Redesigning a minibinder against DNA polymerase III subunit chi

Target, the chi subunit from Pseudomonadota: MTQVDFYILDDKARINRYSLACRLTEKIYHQGRRVFIHTVSADEARHMERLLWTFRQGSFIPHGLLGSADATTTPVIIGSSGDAGEEQDVLINLAPEVPNFFSRFSRVAELIDREPEVKRSGRERFRFYRNRGYPMNTHNIDL

Starting binder, 65 residues: MSLSEMSREEALRELIRRIRIFQSALRREERISPERAAAVRRELNRDAAELVRRYGHAEVRRYAQ

Modelled complex:
């Protein structure tokens, strides 16, 4: 059954949800797990792809865009469509809506920062999972 | 020279060196054709996956720091 984890950045946090996605991806990758990062648009997917190369000097996480990356060598895949390929491990959601394929994943990480629209859509996503009875945890992040 | 023909230490150091060169080029916003950049990403991803398979995440991470 899909486990849902909400990561809520404190308003005082020094980082945003994109930087948090990079840090969370790094942690999960070092555990030997796979990550699918879902973004609202192709432009955001490309932004994440570049950010994962540069967010930490000396860090390397093999990653690429859905449809371009070879999944057999690429443990982190980024996409913005209604498709997650064959990914089923960890979903990181950066989009305002819950993607239709979320329930195929073992774990969903929902990232919320201080932007008013992200908070608004985040409350809607929280209700979505709660109303359907998914197991949920909330993590308050002060970085 | 292929990383598979190097010793463990040589292969890991060389992979990290190539990654850092690419990261530096991206940070400097050097003009790299999209096609060439994609090819470099695929090659680095493939090589990293192979060294992780051979030596494990912890060993590769040690050289990346």
């Amino acid at each position: 059954m899909t486990q849902v984890d909400f990561y809520i950045l404190d308003d005082k946090a020094r980082i945003n949800r994109y930087s948090l996605a990079c840090r969370l991806t790094e942690k999960i990758y070092h555990q030997g797990r796979r990550v699918f990062i879902h973004t609202v648009s192709a432009d955001e997917a490309r932004h994440m792809e570049r950010l994962l190369w540069t967010f930490r000097q000396g860090s390397f996480i093999p990653h690429g865009l859905l449809g371009s990356a070879d999944a057999t060598t690429t443990p982190v895949i980024i996409g913005s469509s209604g498709d997650a390929g064959e990914e089923q491990d960890v979903l990181i959601n950066l989009a305002p809506e819950v993607p239709n394929f979320f329930s195929r994943f073992s774990r969903v990480a929902e990232l919320i920062d201080r932007e008013p629209e992200v908070k608004r859509s985040g409350r809607e996503r929280f209700r979505f999972y709660r109303n359907r009875g998914y197991p949920m945890n909330t993590h308050n992040i002060d970085l | 020279m292929s990383l598979s023909e190097m010793s463990r230490e040589e292969a890991l150091r060389e992979l990290i060196r190539r990654i850092r060169i690419f990261q530096s080029a991206l940070r400097r916003e050097e003009r790299i054709s999209p096609e060439r950049a994609a090819a470099v990403r695929r090659e680095l991803n493939r090589d990293a996956a192979e060294l992780v398979r051979r030596y494990g995440h912890a060993e590769v991470r040690r050289y990346a720091q």

The site spanned helical residues of chi, including Tyr29, Glu49 and Trp53, and its loop carrying Phe60, Pro62 and His63. At the start, binder helix 1 lay against chi Trp53 and Phe60, helix 2 reached from chi Glu49 to the loop, and helix 3 met chi Tyr29 and His30. Below, target residues are marked "chi" and all others belong to the binder.

All structures and effects on binding came from calculation, not experiment. Each variant was built on and compared with the reference, the best design up to that point.

1. Valine in place of Ile19, asparagine in place of Gln23, phenylalanine in place of Arg27 and lysine in place of Arg61 weakened predicted binding. In helix 1, Ile19 had rested on chi Phe60, while Gln23 and Arg27 hydrogen-bonded to the target backbone. The variant could not be placed reliably, so its contacts were unknown.

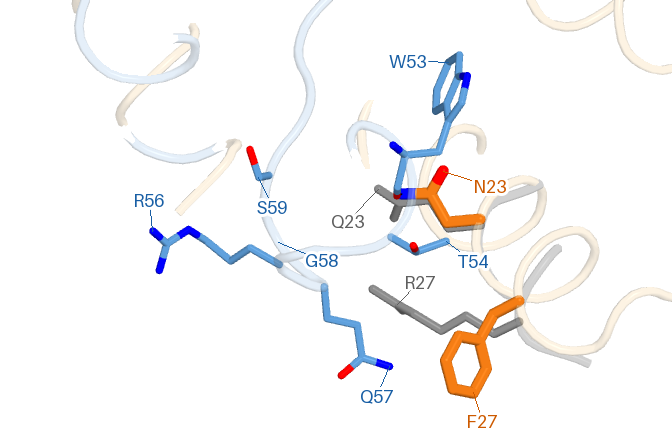
Asparagine for Gln23 and phenylalanine for Arg27 near chi Trp53 and Ser59, with old side chains gray, new ones orange and target residues blue. The close-ups each come from a single predicted structure, whose polar contacts are dashed; the description keeps to bonds found in a majority of the models.

2. With leucine in place of Ala25, arginine in place of Leu44 and histidine in place of Val52, predicted binding was stronger. In helix 2, Arg44 kept the contact with chi Trp53 and added a salt bridge to chi Glu49. His52 packed against chi Tyr29, which valine had only grazed, and hydrogen-bonded to the backbone of chi Ser59 and Phe60. These two probably mattered more than Leu25, which made no lasting contact. This became the reference.

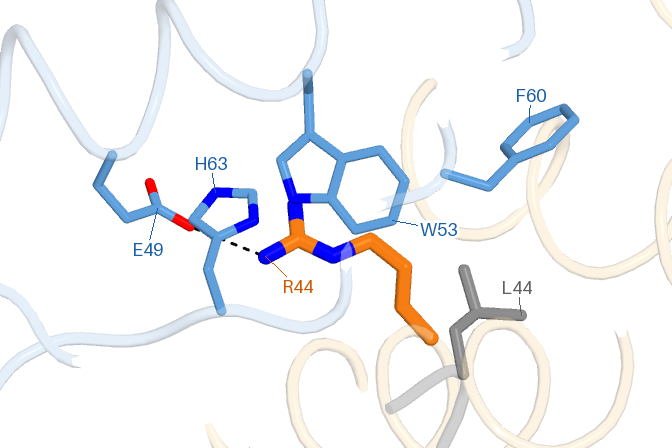
Arginine for Leu44, with chi Glu49 and Trp53.

3. Leucine in place of Ala48, glutamine in place of His52, phenylalanine in place of His57 and alanine in place of Val60 were strongly disfavored by the calculation. No dependable model of the complex emerged. Ala48 had sat against chi Phe60 and Pro62, where leucine may not have fitted.

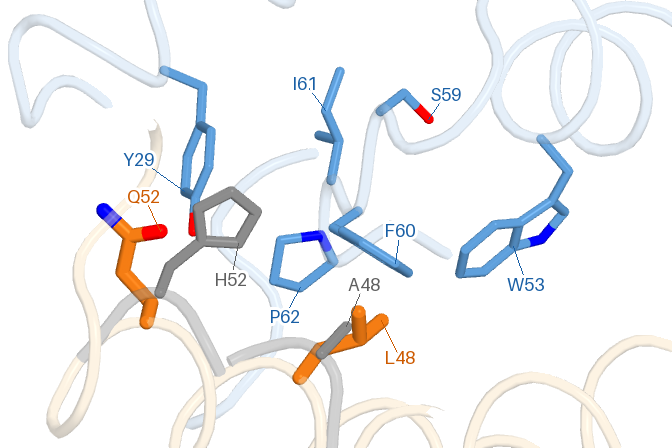
Leucine for Ala48 and glutamine for His52, with chi Tyr29, Phe60 and Pro62.

4. Leucine in place of Arg41, glutamate in place of Arg44, glycine in place of Leu51 and isoleucine in place of Val60 made predicted binding much weaker. The binder's placement was uncertain, but the mutations removed both positive partners of chi Glu49 and a side chain that had covered chi Phe60.

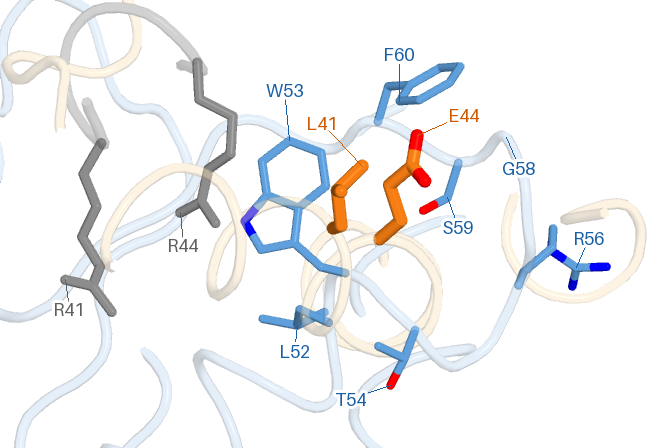
Glutamate for Arg44 and leucine for Arg41, overlaid on the reference pose, with chi Trp53 and Phe60.

5. Alanine in place of Arg44 and glycine in place of Ala64 were predicted to strengthen binding. The local contacts did not explain this: a salt bridge to chi Glu49 vanished, and Gly64 scarcely reached chi Gly58 and Phe60. The binder shifted, however, bringing Phe22 onto chi Trp53 and restoring Gln23's hydrogen bonds to the target backbone, which may have compensated. Both mutations entered the reference.

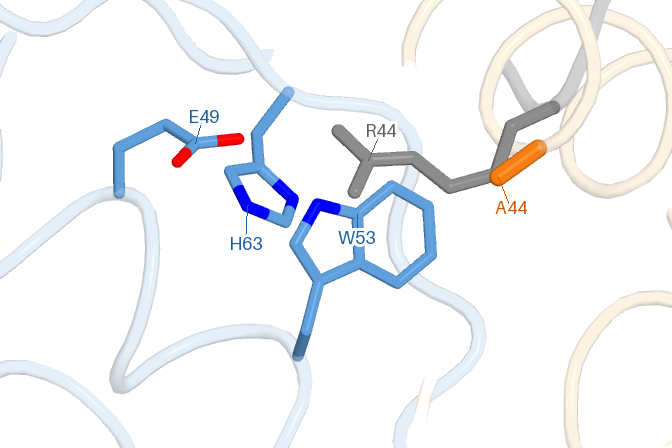
Alanine for Arg44, with chi Glu49 and Trp53.

6. With alanine in place of Gln23 and threonine in place of Leu51, predicted binding was far weaker. Alanine touched chi Trp53 but could not replace glutamine's hydrogen bonds to the backbone of chi Trp53 and Ser59. The shorter, more polar threonine lost hold of chi Phe60. Either loss could have contributed.

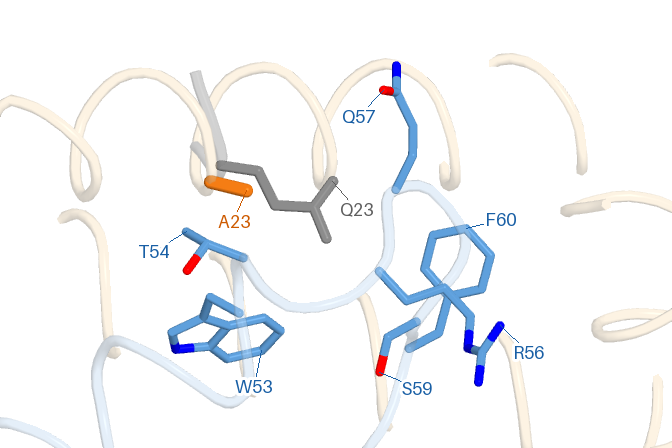
Alanine for Gln23, with chi Trp53 and Ser59.

7. Glutamate in place of Arg36, lysine in place of Arg41, arginine in place of Ala44 and leucine in place of Gly64 were favored by the calculation. Leu64 in helix 3 packed against chi Gly58 and Phe60, plausibly burying more nonpolar surface. Lys41 kept the salt bridge to chi Glu49, Arg44 only brushed the target, and Glu36 had no stable contact. His52 gained a hydrogen bond to chi Tyr29 and contact with chi Phe60, while Gln23 traded its hydrogen bonds for packing on chi Trp53. This became the reference.

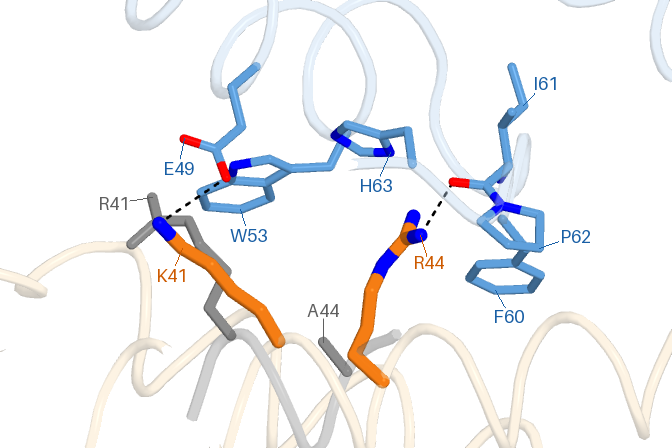
Arginine for Ala44 and lysine for Arg41, with chi Glu49 and Trp53.

8. Tyrosine in place of both Arg27 and Leu64, with lysine in place of His52, greatly weakened predicted binding. Tyr64 still lay on the target loop, but Tyr27 lost arginine's contact with chi Trp53. Lys52 reached chi Tyr29 without the hydrogen bond and no longer met chi Phe60, suggesting that histidine's polar ring suited this spot better.

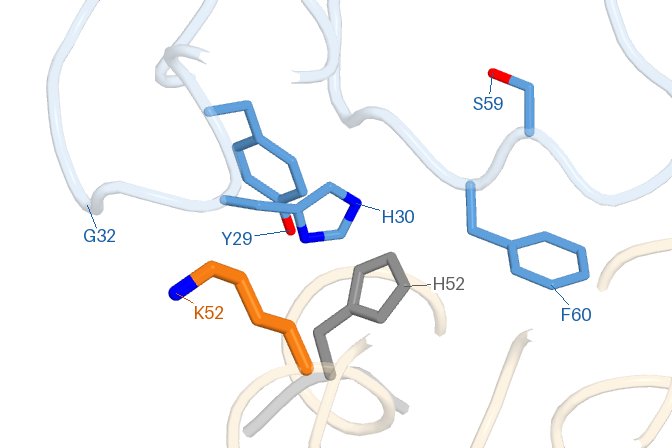
Lysine for His52, with chi Tyr29 and Phe60.

9. Arginine in place of Lys41 and methionine in place of Arg44 were predicted to weaken binding sharply. Both packed against chi Trp53, and the salt bridge survived. But the binder moved, separating Ile16 from chi Phe60, and Asn45 and Ala48 from chi Pro62. The lost loop packing apparently outweighed the gains.

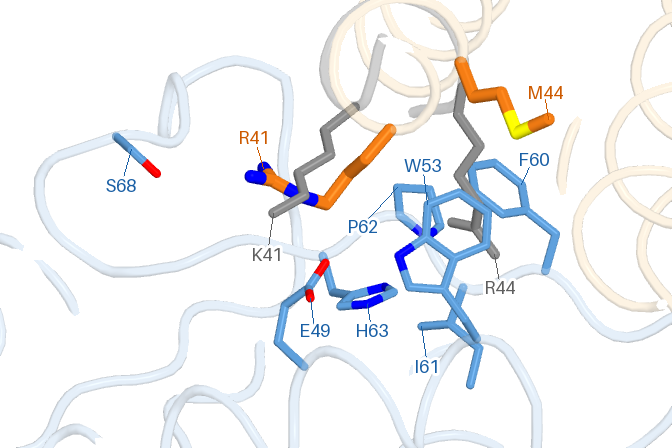
Methionine for Arg44 and arginine for Lys41, with chi Glu49, Trp53 and Pro62.

10. Valine in place of Ile19 and glycine in place of Ala48 left predicted binding much weaker. Valine still reached chi Phe60, but glycine, lacking alanine's methyl group, hardly met chi Phe60 or Pro62. As the binder shifted, Leu51 also came away from chi Phe60.

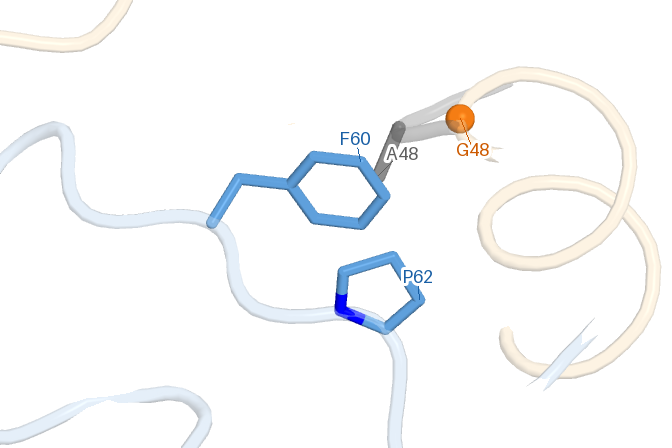
Glycine for Ala48, with chi Phe60 and Pro62.

11. Isoleucine in place of Leu26 and glycine in place of Ala48 were disfavored by the calculation. Position 26 gave up a marginal contact with chi Trp53, and glycine again loosened the packing on chi Phe60 and Pro62. Its flexibility may also have destabilized helix 2.

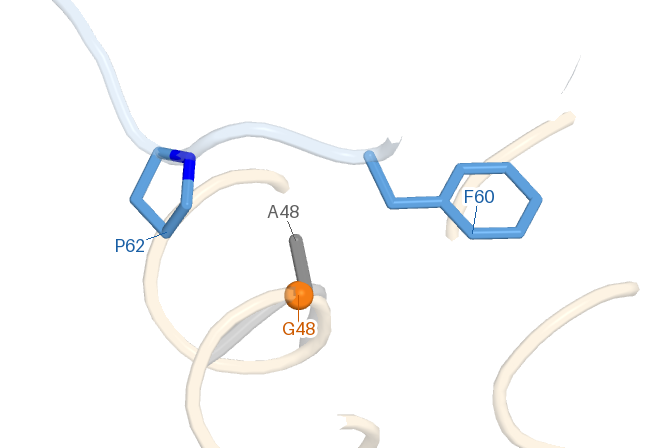
Glycine for Ala48, beside chi Phe60 and Pro62.

12. With arginine in place of Lys41 and alanine in place of Asn45, predicted binding was weaker. Asparagine had packed against chi Pro62 and hydrogen-bonded to the backbone of chi His63, whereas alanine only skimmed them. Arg41 still paired with chi Glu49 but approached chi Arg50, possibly adding repulsion.

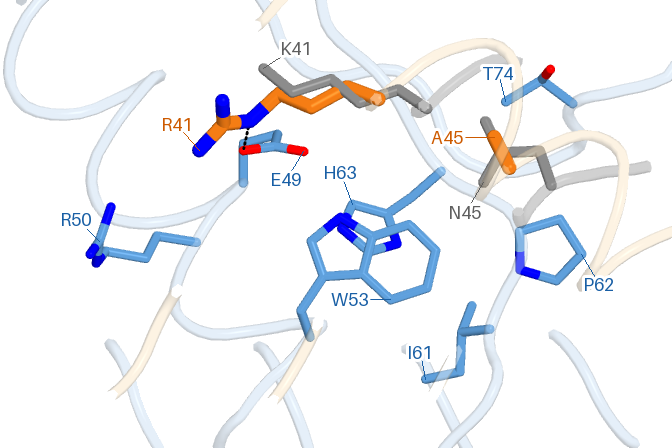
Alanine for Asn45 and arginine for Lys41, with chi Glu49, Arg50 and His63.

13. Isoleucine in place of Leu26, alanine in place of Asn45 and methionine in place of Leu64 weakened predicted binding considerably. Ile26 settled against chi Arg50, Trp53 and Thr54 as the binder shifted. That seemingly could not offset losing Asn45's hydrogen bond and Leu64's contact with chi Gly58.

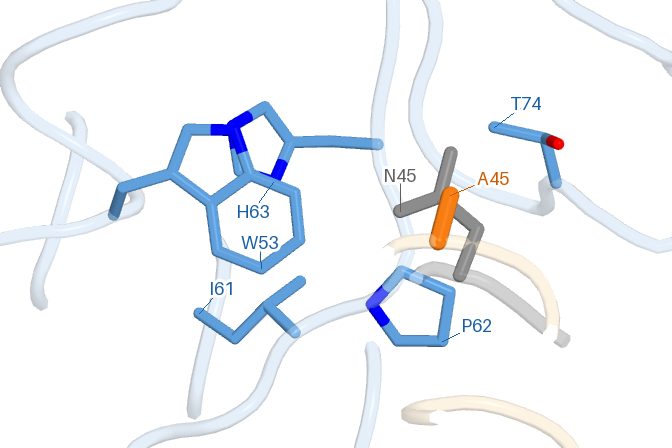
Alanine for Asn45, with chi Pro62 and His63.

14. Glutamine in place of Asn45 and alanine in place of Arg61 were heavily disfavored by the calculation. Although Ala61 gained contacts with chi Tyr29 and His30, Ile16 and Leu51 left chi Phe60. Glutamine kept the bond to chi His63 but not the packing on chi Pro62, so its extra length may have displaced the binder.

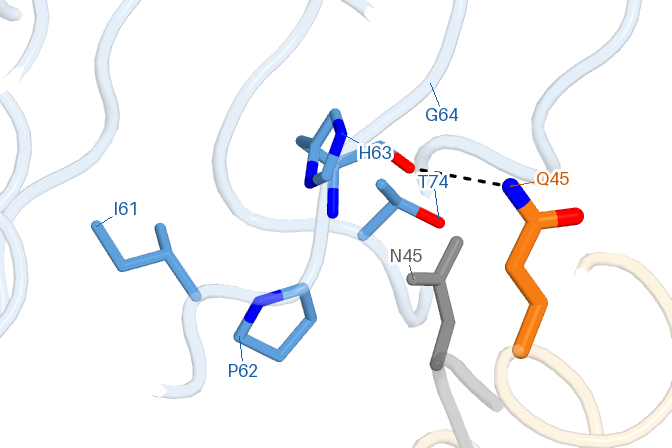
Glutamine for Asn45, with chi Pro62 and His63.

15. Methionine in place of Arg44, isoleucine in place of Arg61 and valine in place of Leu64 gave far weaker predicted binding. Met44 met chi Trp53 and Phe60, and Ile61 met chi Tyr29 and His30. Yet the shorter Val64 barely reached the loop and, as in variant 9, Ile16 left chi Phe60 and Ala48 left chi Pro62. New hydrophobic contacts appeared to come at the expense of existing ones.

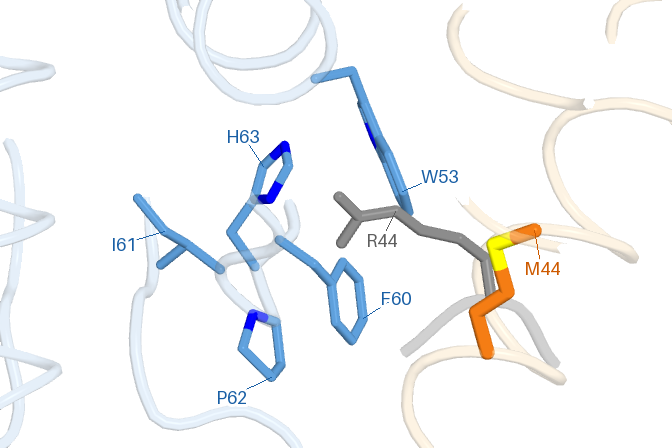
Methionine for Arg44, with chi Trp53 and Phe60.

16. Arginine in place of Lys41, with lysine in place of both Arg44 and Ala48, was predicted to weaken binding greatly. No trustworthy binding arrangement was found. A long, charged side chain at position 48 probably suited the nonpolar surface of chi Phe60 and Pro62 poorly.

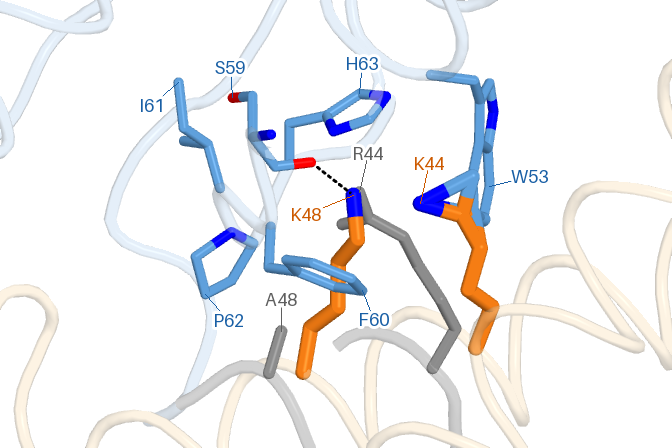
Lysine for Ala48 and Arg44, with chi Trp53, Phe60 and Pro62.

17. With glycine in place of Ala48 and asparagine in place of His52, predicted binding weakened. Asparagine preserved the hydrogen bond to chi Tyr29 but lost the ring's packing against chi Tyr29 and Phe60, and glycine made little contact. The polar bond alone seemed insufficient.

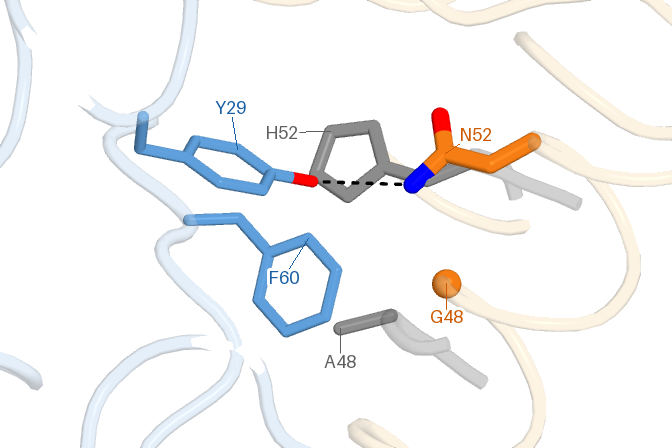
Asparagine for His52 and glycine for Ala48, with chi Tyr29 and Phe60 and the reference overlaid on the new pose.

18. Tryptophan in place of Ile19 and glycine in place of Ala48 made predicted binding much weaker. Tryptophan touched chi Phe60, as isoleucine had, while glycine again only grazed chi Phe60 and Pro62. Extra bulk on helix 1 apparently did not replace the missing methyl group on helix 2.

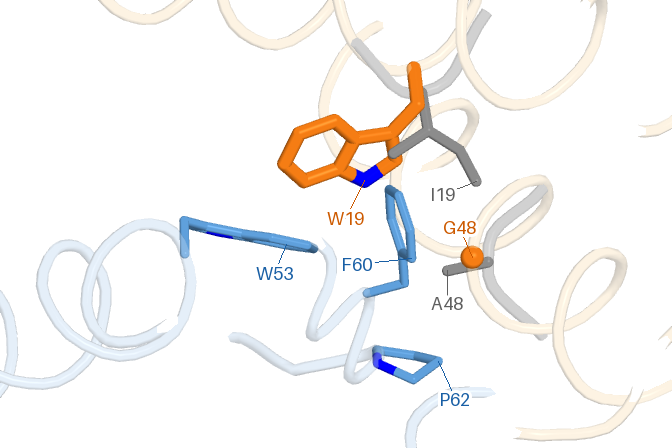
Glycine for Ala48 and tryptophan for Ile19, with chi Trp53, Phe60 and Pro62.

Variant 7 was the best overall, with a confidently modelled interface and much stronger predicted binding than the start. It carried the new residues Leu25, Glu36, Lys41, Arg44, His52 and Leu64.

Final binder: MSLSEMSREEALRELIRRIRIFQSLLRREERISPEEAAAVKRERNRDAAELHRRYGHAEVRRYLQ

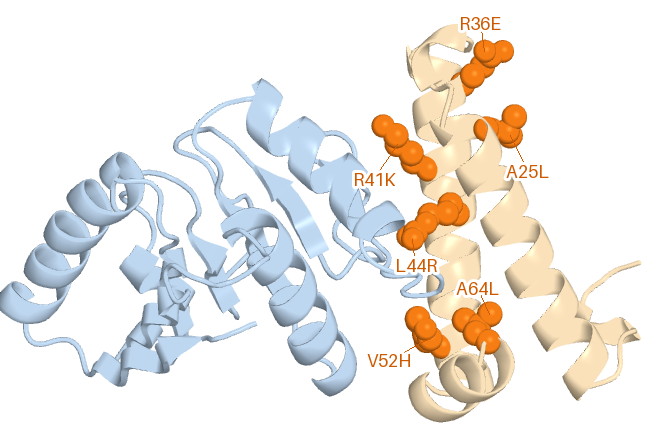
The final complex, with the target pale blue, the binder pale orange and side chains that differ from the start as orange spheres.

Because every variant combined mutations, the preferences at single positions remain inferences. The predictions favored surrounding chi Phe60 with aliphatic side chains from all three helices: Ile16, Ile19, Leu51, Val60 and Leu64, with a small alanine at position 48 against chi Phe60 and Pro62. Beside this cluster, they favored residues that both packed and hydrogen-bonded, namely His52 at chi Tyr29 and Asn45 at chi Pro62 and His63. Lys41 supplied a positive charge for chi Glu49, Gln23 and Arg27 covered chi Trp53, and His57 rested on chi Tyr29 and His30.

The predictions disfavored variants with glycine or a large residue at position 48, methionine at position 44, or replacements for Asn45, Leu51 or His52. They also argued against gaining contacts elsewhere at the cost of close packing around chi Phe60 and Pro62.